# Side-chain swaps in a minibinder against a cytochrome c5 family protein

The target is a cytochrome c5 family protein from Sedimenticola sp.

Target sequence: MKKTIIALAAAGMVVFGMNAQARSGEDIYKTVCKNCHDAPMAAGVMAPEIGNKEQWAPRIAKGKDALYDVALHGSKVNPAMVARGTCADCSDDELKAAVDYMIDKSK

Starting binder: MTPIEKLEKEREKADDPKAEKLLKKEKKIHEKALKFVKKQYKDTKKKKSKSASDEQLLRNDKIFIAFLEWRIEEVEKKIKEVKKKINQ

Folding the sequences together gives this model.
């Protein structure tokens, strides 16, 4: 009756368990997005400012998938919103987490 | 709406003297951002030792400086056009 050993968790999980570089949406916001989504830059590049419910409401109303698309691929209406927020080493999930963080702070 | 979007919407309904005032406000908003990003670029550029993120910031700031300078030039052209209408 035993014992299948838990040893297998080691081989596959070690690689994923060592993903200490996974960054939270807040960390991605602070390092990548804040430069343009906070004052005074936000106003000047016509970006919605984090925490501003009035500016974010019409964008949030378009739905999360639309906001993710803008973060990943850039804006067709504002060329200052560049694809991936200019972060070449961010994963798609990291960028989506940053969008989620900004929505949470701006709803 | 962002501050510039609000100014643009208000300008659609404005007479020429009010339109000039609104355009000058828009220009100041772009100029404040341009001053900020130029200072950030200058401070980062003069660092003796730059990280990879410092180099990325320099490249990004050049893009935003170019964008803001283009926007200011476009607004200045509109101000010039409105001033001609007021003086006619």
């Amino acid at each position: 009756m035993k014992k299948t050993i838990i040893a297998l968790a080691a081989a596959g999980m070690v690689v994923f368990g060592m993903n200490a570089q996974a960054r939270s949406g807040e960390d991605i916001y602070k390092t990548v997005c804040k430069n343009c989504h906070d004052a005074p830059m936000a106003a000047g590049v016509m970006a919605p400012e984090i925490g501003n419910k009035e500016q974010w409401a019409p964008r949030i109303a378009k739905g999360k998938d639309a906001l993710y698309d803008v973060a990943l691929h850039g804006s067709k209406v504002n060329p200052a919103m560049v694809a991936r927020g200019t972060c070449a080493d961010c994963s798609d999930d990291e960028l989506k987490a940053a969008v989620d963080y900004m929505i949470d702070k701006s709803k | 709406m962002t501050p510039i979007e609000k100014l643009e919407k208000e300008r659609e309904k404005a007479d020429d003297p009010k339109a000039e005032k609104l355009l000058k406000k828009e220009k100041k908003i772009h100029e404040k951002a341009l001053k900020f990003v130029k200072k950030q670029y200058k401070d980062t550029k003069k660092k003796k030792s730059k990280s990879a993120s410092d180099e990325q910031l320099l490249r990004n700031d050049k893009i935003f400086i170019a964008f803001l300078e283009w926007r200011i030039e476009e607004v200045e052209k509109k101000i010039k056009e409105v001033k001609k209408k007021i003086n006619q």

All structures here are modeled, and all effects on binding are estimates that no experiment has tested.

## Round 1: E5R

Glu5, in the binder's first helix, forms a salt bridge with target Arg59. Swapping it for arginine is predicted to be harmless, and the starting design remains the incumbent. Arg5 only grazes target Met46 and Val77, while binder Thr2 gains contact with target Gln55. The salt bridge appears dispensable.

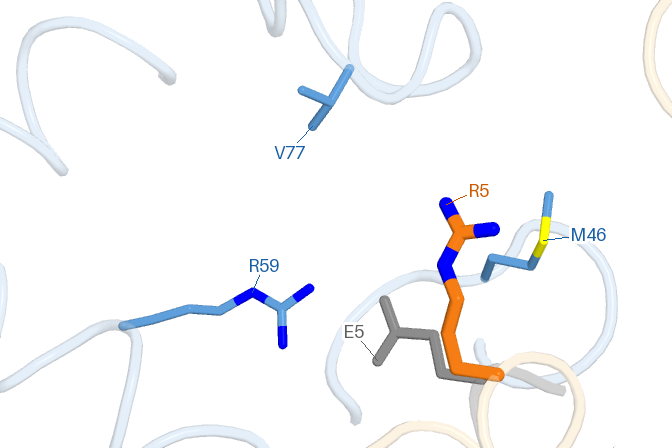
E5R beside target Met46, Arg59 and Val77, with the old side chain gray, the new one orange and target residues blue. Dashes in these pictures mark polar contacts in a single prediction; the discussion ignores those that don't recur across predictions.

## Round 2: T2I and A52K

Binder Thr2, in the N-terminal loop, brushes target Met46, Ala47, Pro48, Gln55 and Arg59; Ala52, in the third helix, has no lasting partner. The pair of swaps is predicted to be helpful and enters the incumbent. Ile2 settles against target Met46, Ala47, Pro48 and Arg59, while Lys52 stays free. A larger nonpolar side chain plausibly suits this mostly hydrophobic patch, though neither swap is tested alone.

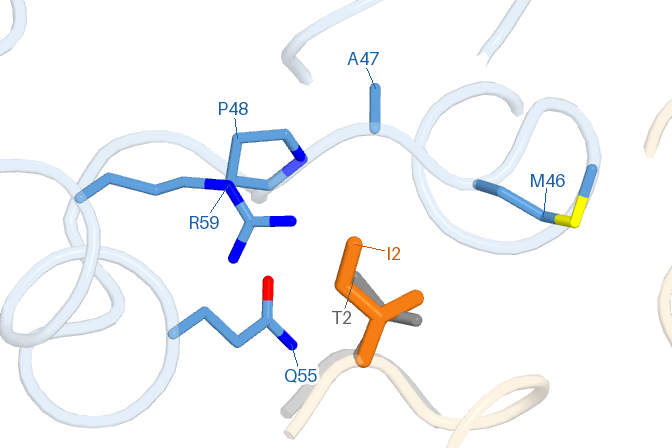
T2I with target Met46, Ala47, Pro48, Gln55 and Arg59.

## Round 3: L68H

Leu68, in the binder's third helix, rests on target Gly44 and Val45. Histidine here is predicted to be very harmful and is dropped. The model can no longer place the binder reliably, so there are no new contacts to read. A polar ring probably fits poorly on this nonpolar surface.

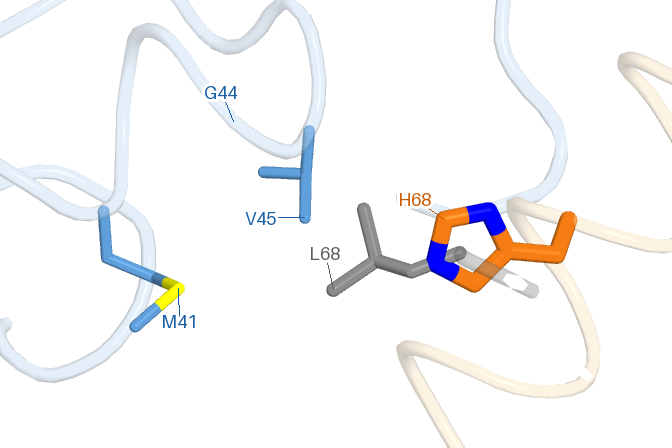
L68H near target Met41, Gly44 and Val45.

## Round 4: F64L

One helical turn earlier, binder Phe64 lies against target Cys36, Met41 and Val45. The swap to leucine is predicted to be helpful and is kept. Leu64 touches the same residues, while binder Leu68 loses contact with target Gly44. The contacts do not explain the gain, though the ring may be bulkier than this site prefers.

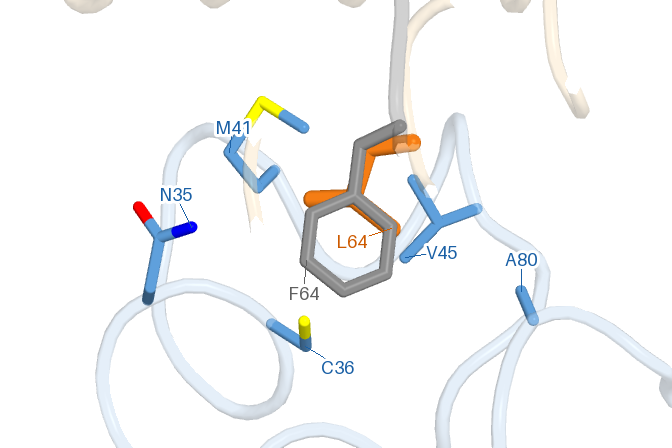
F64L among target Asn35, Cys36, Met41, Val45 and Ala80.

## Round 5: H30R, V37L and W70F

In the binder's second helix, His30 hydrogen-bonds to the backbone of target Gly44 and leans on Met46, and Val37 touches target Met41. Binder Trp70, in the third helix, skims target Pro79. Together the swaps are predicted to be strongly harmful, so the incumbent stands.

Arg30 keeps the hydrogen bond but leaves Met46, Leu37 still meets Met41, and Phe70 has no regular partner. Binder Arg59, Ile63 and Leu64 lose contacts with target Thr86, Val82 and Met41, respectively, although others form. The binder may have shifted, but no single swap can be blamed.

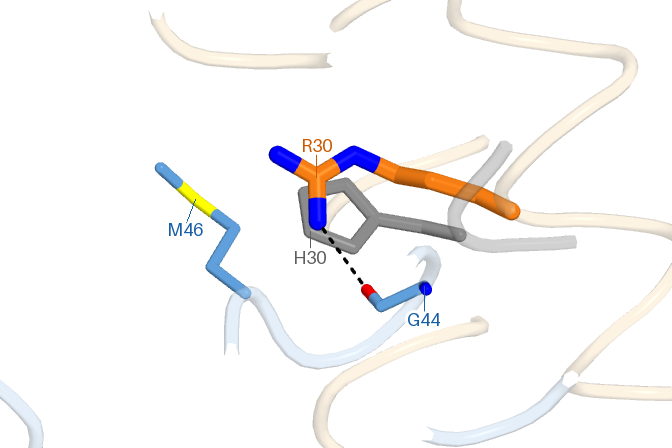
H30R with target Gly44 and Met46.

## Round 6: H30I

This swap changes only binder His30, the partner of target Gly44 and Met46. It is predicted to be very harmful and is discarded. Ile30 cannot make the side-chain hydrogen bond and just brushes Gly44; binder contacts with target Glu54, Thr86 and Val82 also disappear. Since Arg30 kept the bond in another poor design, histidine's value may lie in both bonding to Gly44 and fitting against Met46.

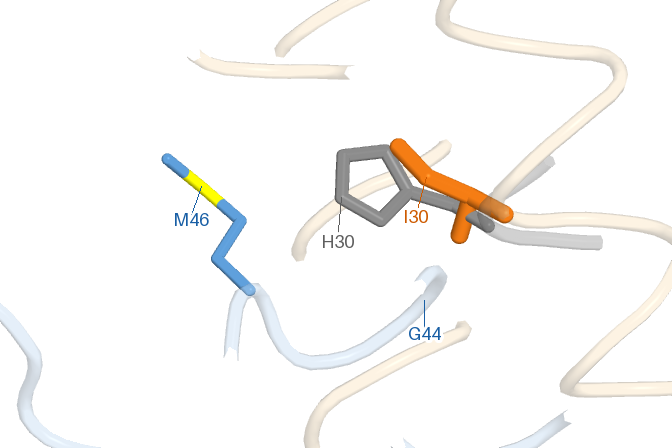
H30I with target Gly44 and Met46.

## Round 7: A33L and Q56V

Binder Ala33, in the second helix, sits against target Gly44. Binder Gln56, in the third, hydrogen-bonds to target Thr86 and the Gly85 backbone and touches Cys87. The prediction is that the pair is severely harmful, and neither swap is kept. No dependable binding geometry emerges. Leucine may crowd a close approach, and valine has no polar group to offer the target loop; either could be responsible.

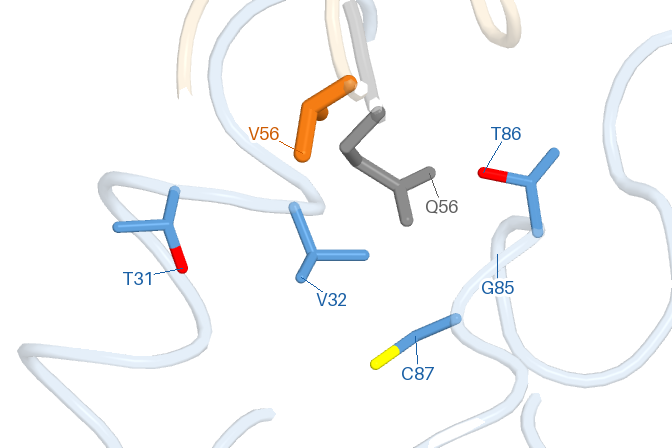
Q56V near target Thr31, Val32, Gly85, Thr86 and Cys87.

## Round 8: I2M and E8K

Binder Ile2 covers target Met46, Ala47, Pro48 and Arg59, while Glu8, in the first helix, grazes Met46. These swaps are predicted to be harmless, leaving the incumbent unchanged. Met2 keeps the patch and adds target Gln55, and Lys8 stays peripheral. Binder Phe67 gains target Met46, while binder Lys6 loses its salt bridge to target Glu54. Position 2 seems to accept either hydrophobic shape.

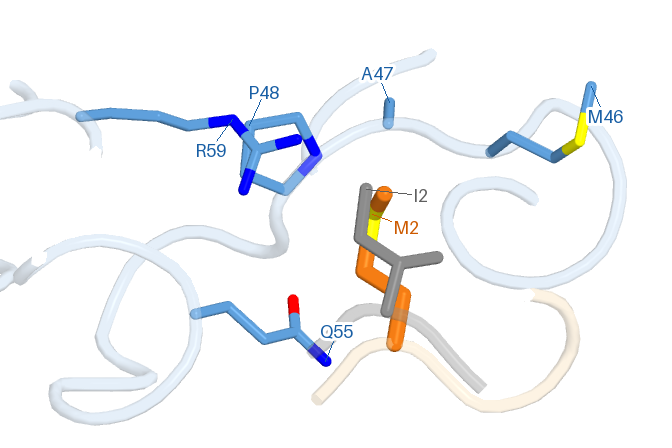
I2M with target Met46, Ala47, Pro48, Gln55 and Arg59.

## Round 9: Q56N

Binder Gln56 hydrogen-bonds to target Gly85 and Thr86 and rests on Cys87. Shortening it to asparagine is predicted to be helpful, giving a new incumbent. Asn56 keeps those bonds, adds one to the Cys87 backbone and nestles against Thr86. In this setting, the shorter amide appears well placed to pair with the loop's exposed backbone.

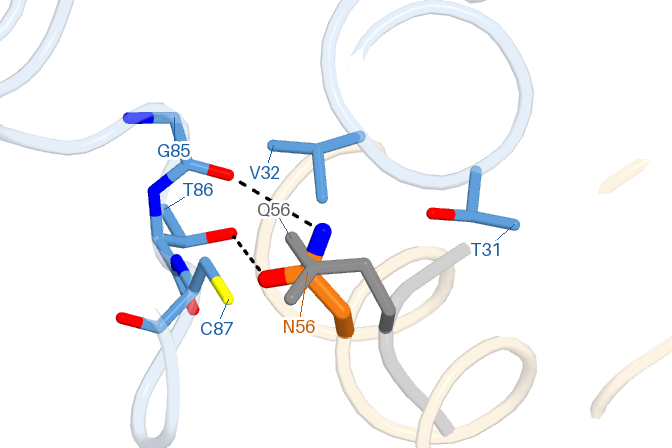
Q56N near target Thr31, Val32, Gly85, Thr86 and Cys87.

## Round 10: K21E

Lys21, in the binder's second helix, makes no persistent contact with the target. Reversing its charge is predicted to be harmless, but the swap is not carried forward. Glu21 is equally detached, which likely explains the indifference.

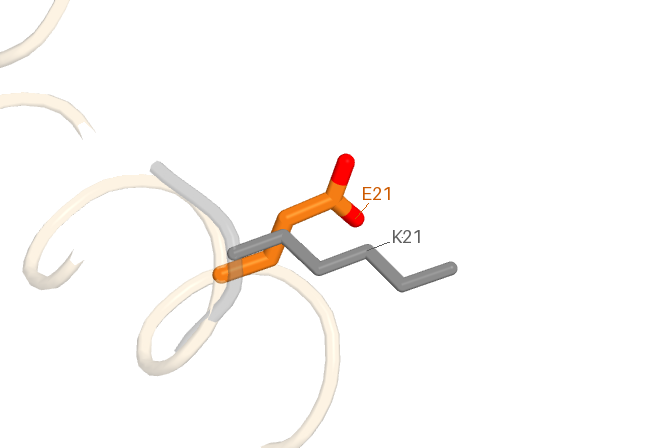
K21E, with no target residue close enough to be drawn.

## Round 11: L64F and L68E

Binder Leu64 contacts target Cys36, Met41 and Val45, and binder Leu68 also touches Val45. This combination is predicted to be highly harmful and is set aside.

Phe64 adds target Ala80, while Glu68 meets target Gly44 and hydrogen-bonds to the Val45 backbone. Binder Asn60 trades a hydrogen bond with target Asn35 for one with Thr86. Burying a carboxylate on a nonpolar surface probably costs more than its bond returns, consistent with His68. Restoring Phe64 also undoes an earlier gain, so both may contribute.

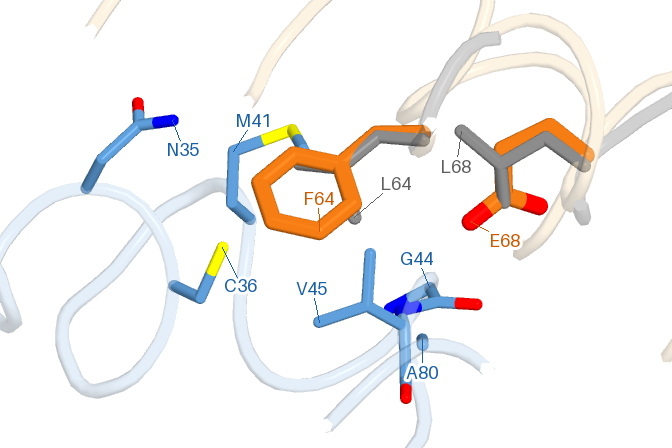
L64F and L68E among target Asn35, Cys36, Met41, Gly44, Val45 and Ala80.

## Round 12: P17K, N56Q and L64S

Binder Pro17, in the second helix, has no regular target partner. Binder Asn56 bonds to the target's Gly85–Cys87 loop, and Leu64 touches target Cys36, Met41 and Val45. The set is predicted to be helpful, and all its swaps join the incumbent.

Lys17 remains free. Gln56 bonds to target Gly85 and Thr86 and reaches Val32, while Ser64 only skims leucine's former partners. Binder Ala33, Ile63 and Phe67 gain contact with target Met41, Ala80 and Met46, respectively. A smaller residue at 64 may let its neighbors settle closer, in keeping with F64L. No swap is isolated, however, and glutamine's return does not show that it beats asparagine.

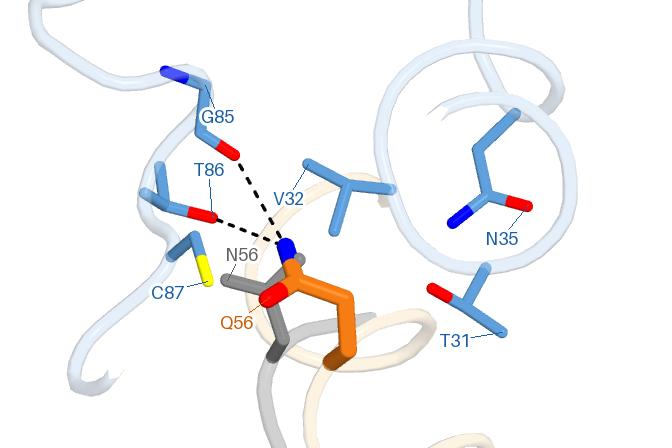
N56Q near target Val32, Asn35, Gly85, Thr86 and Cys87.

## Round 13: E8I

Binder Glu8 lies at the fringe of target Met46. Isoleucine is predicted to be harmless here, and the incumbent keeps glutamate. Ile8 makes the same glancing contact, so it is probably too distant for its hydrophobicity to matter.

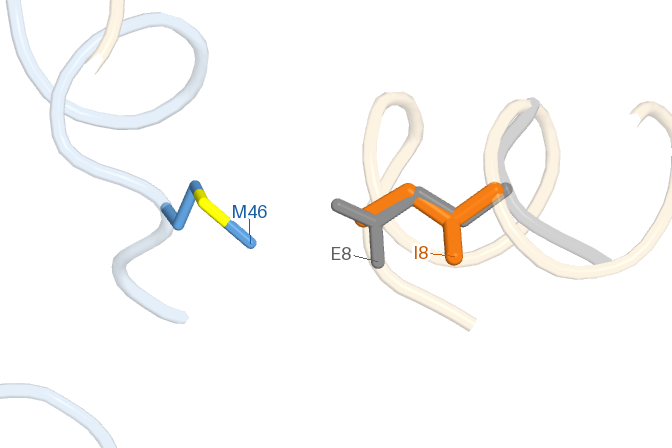
E8I beside target Met46.

## Round 14: P3L

Pro3, at the start of the binder's first helix, lightly touches target Ala43 and Gln55. The swap to leucine, predicted to be harmless, is not adopted. Leu3 grazes only Gln55, suggesting another position on the margin of the interface.

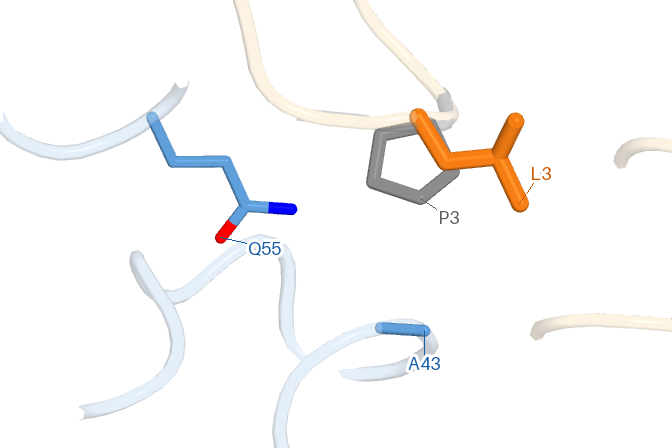
P3L near target Ala43 and Gln55.

## Round 15: M1E, F36K and F67W

The binder's terminal Met1 brushes target Glu54 and Gln55. Its Phe36, in the second helix, covers target Pro40 and Met41, and its Phe67, in the third, spans target Val45, Met46, Asn78, Pro79 and Ala80. The swaps are jointly predicted to be very harmful and are rejected.

Glu1 stays marginal, Lys36 loses Met41 and Trp67 loses Asn78. Binder Ile63 and Leu68 also part from target Ala80 and Gly44. Lysine likely covers a nonpolar patch poorly, and tryptophan may push neighbors away, but their effects cannot be separated.

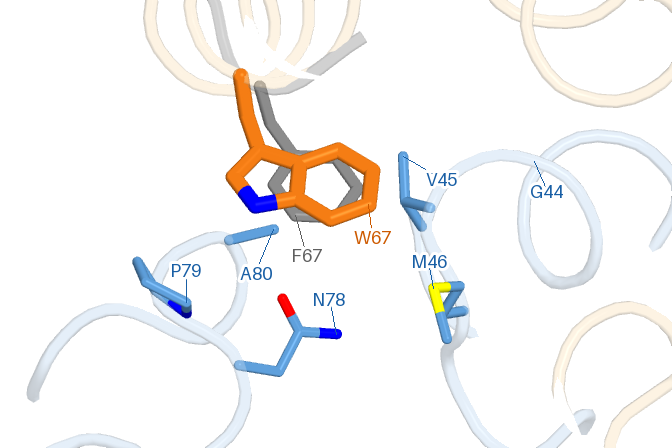
F67W among target Val45, Met46, Asn78, Pro79 and Ala80.

## Round 16: K6Q and A33Q

Lys6, in the binder's first helix, pairs with target Glu54, and binder Ala33 fits against target Met41 and Gly44. Changing both to glutamine is predicted to be strongly harmful; the incumbent holds.

Gln6 loses the salt bridge. Gln33 keeps alanine's contacts and hydrogen-bonds to the target backbone at Pro40 and Met41, yet binder Ile29 and Leu68 lose target Ala43 and Val45. Crowding at 33 is the likelier cause, though unproven: Leu33 also appeared in a poor design, and the salt bridge vanished harmlessly in round 8.

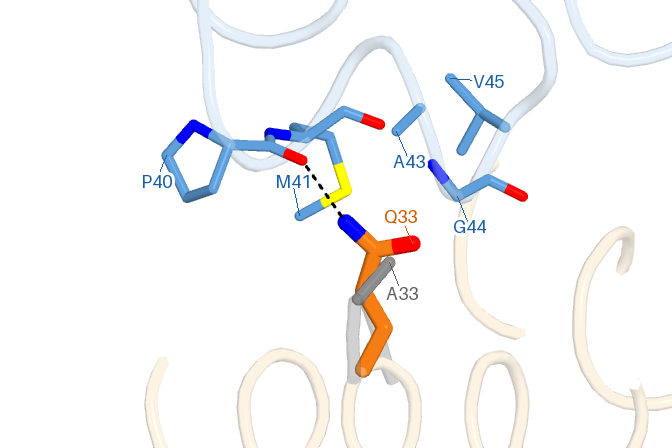
A33Q beside target Pro40, Met41, Ala43, Gly44 and Val45.

## Round 17: E5K and K6R

Binder Glu5 and Lys6 form salt bridges with target Arg59 and Glu54, respectively. The two swaps are predicted to be harmless and are not retained. Lys5 gives up its bridge and lies against target Met46, Arg6 preserves the pairing with Glu54, and the backbone of binder Met1 bonds to Glu54 too. As with E5R, the charge at position 5 seems unimportant.

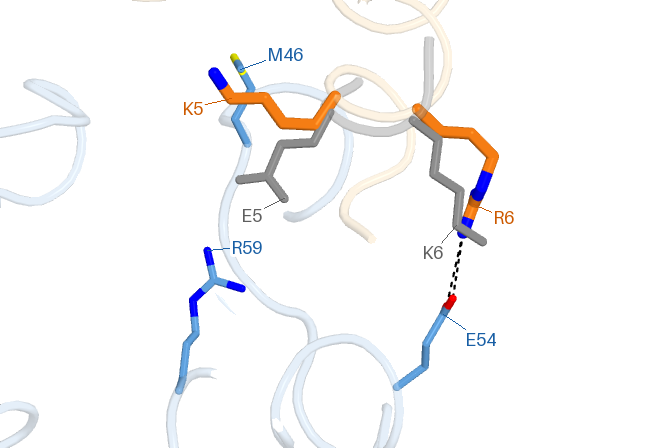
E5K and K6R with target Met46, Glu54 and Arg59.

## Round 18: R59Y

The binder's own Arg59, in the third helix, rests on target Thr86 and hydrogen-bonds to its backbone. Tyrosine is predicted to be harmful, so arginine stays. Tyr59 still touches Thr86 but loses the bond. Binder Gln56 lets go of target Val32 and Gly85, and binder Ile63 of Ala80. Arginine's flexible reach probably presents a donor to the loop in a way the rigid ring cannot.

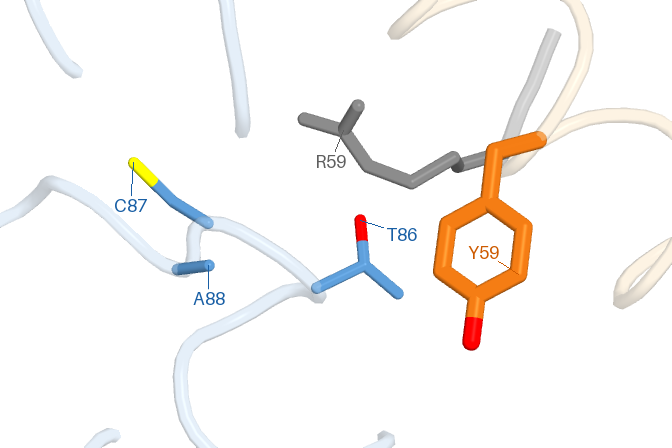
R59Y near target Thr86, Cys87 and Ala88.

## The final design

The best design is the incumbent from round 12, predicted to bind far better than the start. It carries T2I, P17K, A52K and F64S, with position 56 back at glutamine. Its interface is modeled with confidence, and binder Lys52 now forms a salt bridge with target Asp89.

Final binder: MIPIEKLEKEREKADDKKAEKLLKKEKKIHEKALKFVKKQYKDTKKKKSKSKSDEQLLRNDKISIAFLEWRIEEVEKKIKEVKKKINQ

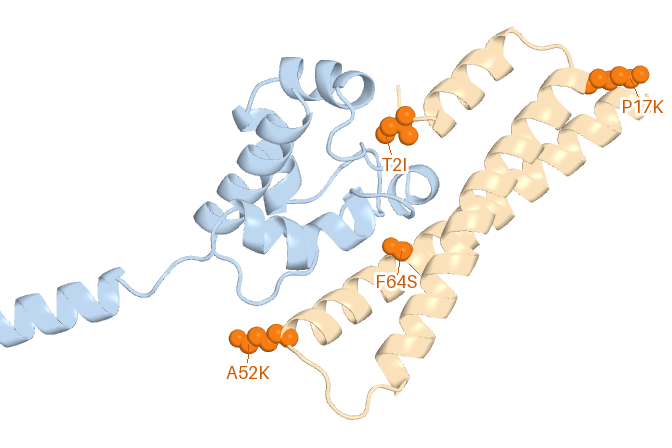
The final complex, with the target pale blue, the binder pale orange and side chains that differ from the start as orange spheres.

## What this target wants from a binder

The predictions favor close, mostly nonpolar coverage of the target's Pro40–Pro48 stretch and Pro79–Ala80. On the binder, that means isoleucine or methionine at 2, leucine at 68 and histidine at 30, which both bonds to target Gly44 and touches Met46. Phe36, Phe67 and a small Ala33 also appear worth keeping, though they were changed only alongside other swaps. At 64, leucine is favored over phenylalanine, and the best design has serine.

The target's Gly85–Cys87 loop calls for hydrogen-bonding partners: an amide at binder position 56 and arginine at 59, joined in the final model by Asn60. Binder positions 3, 5, 8 and 21 tolerate the swaps tried but gain nothing from them.

The predictions disfavor polar or charged residues at 68, isoleucine at 30, tyrosine at 59 and, less certainly, bulk at 33 or 64. A new hydrogen bond is no guarantee of improvement: Glu68 and Gln33 each add hydrogen bonding in designs predicted to bind much worse.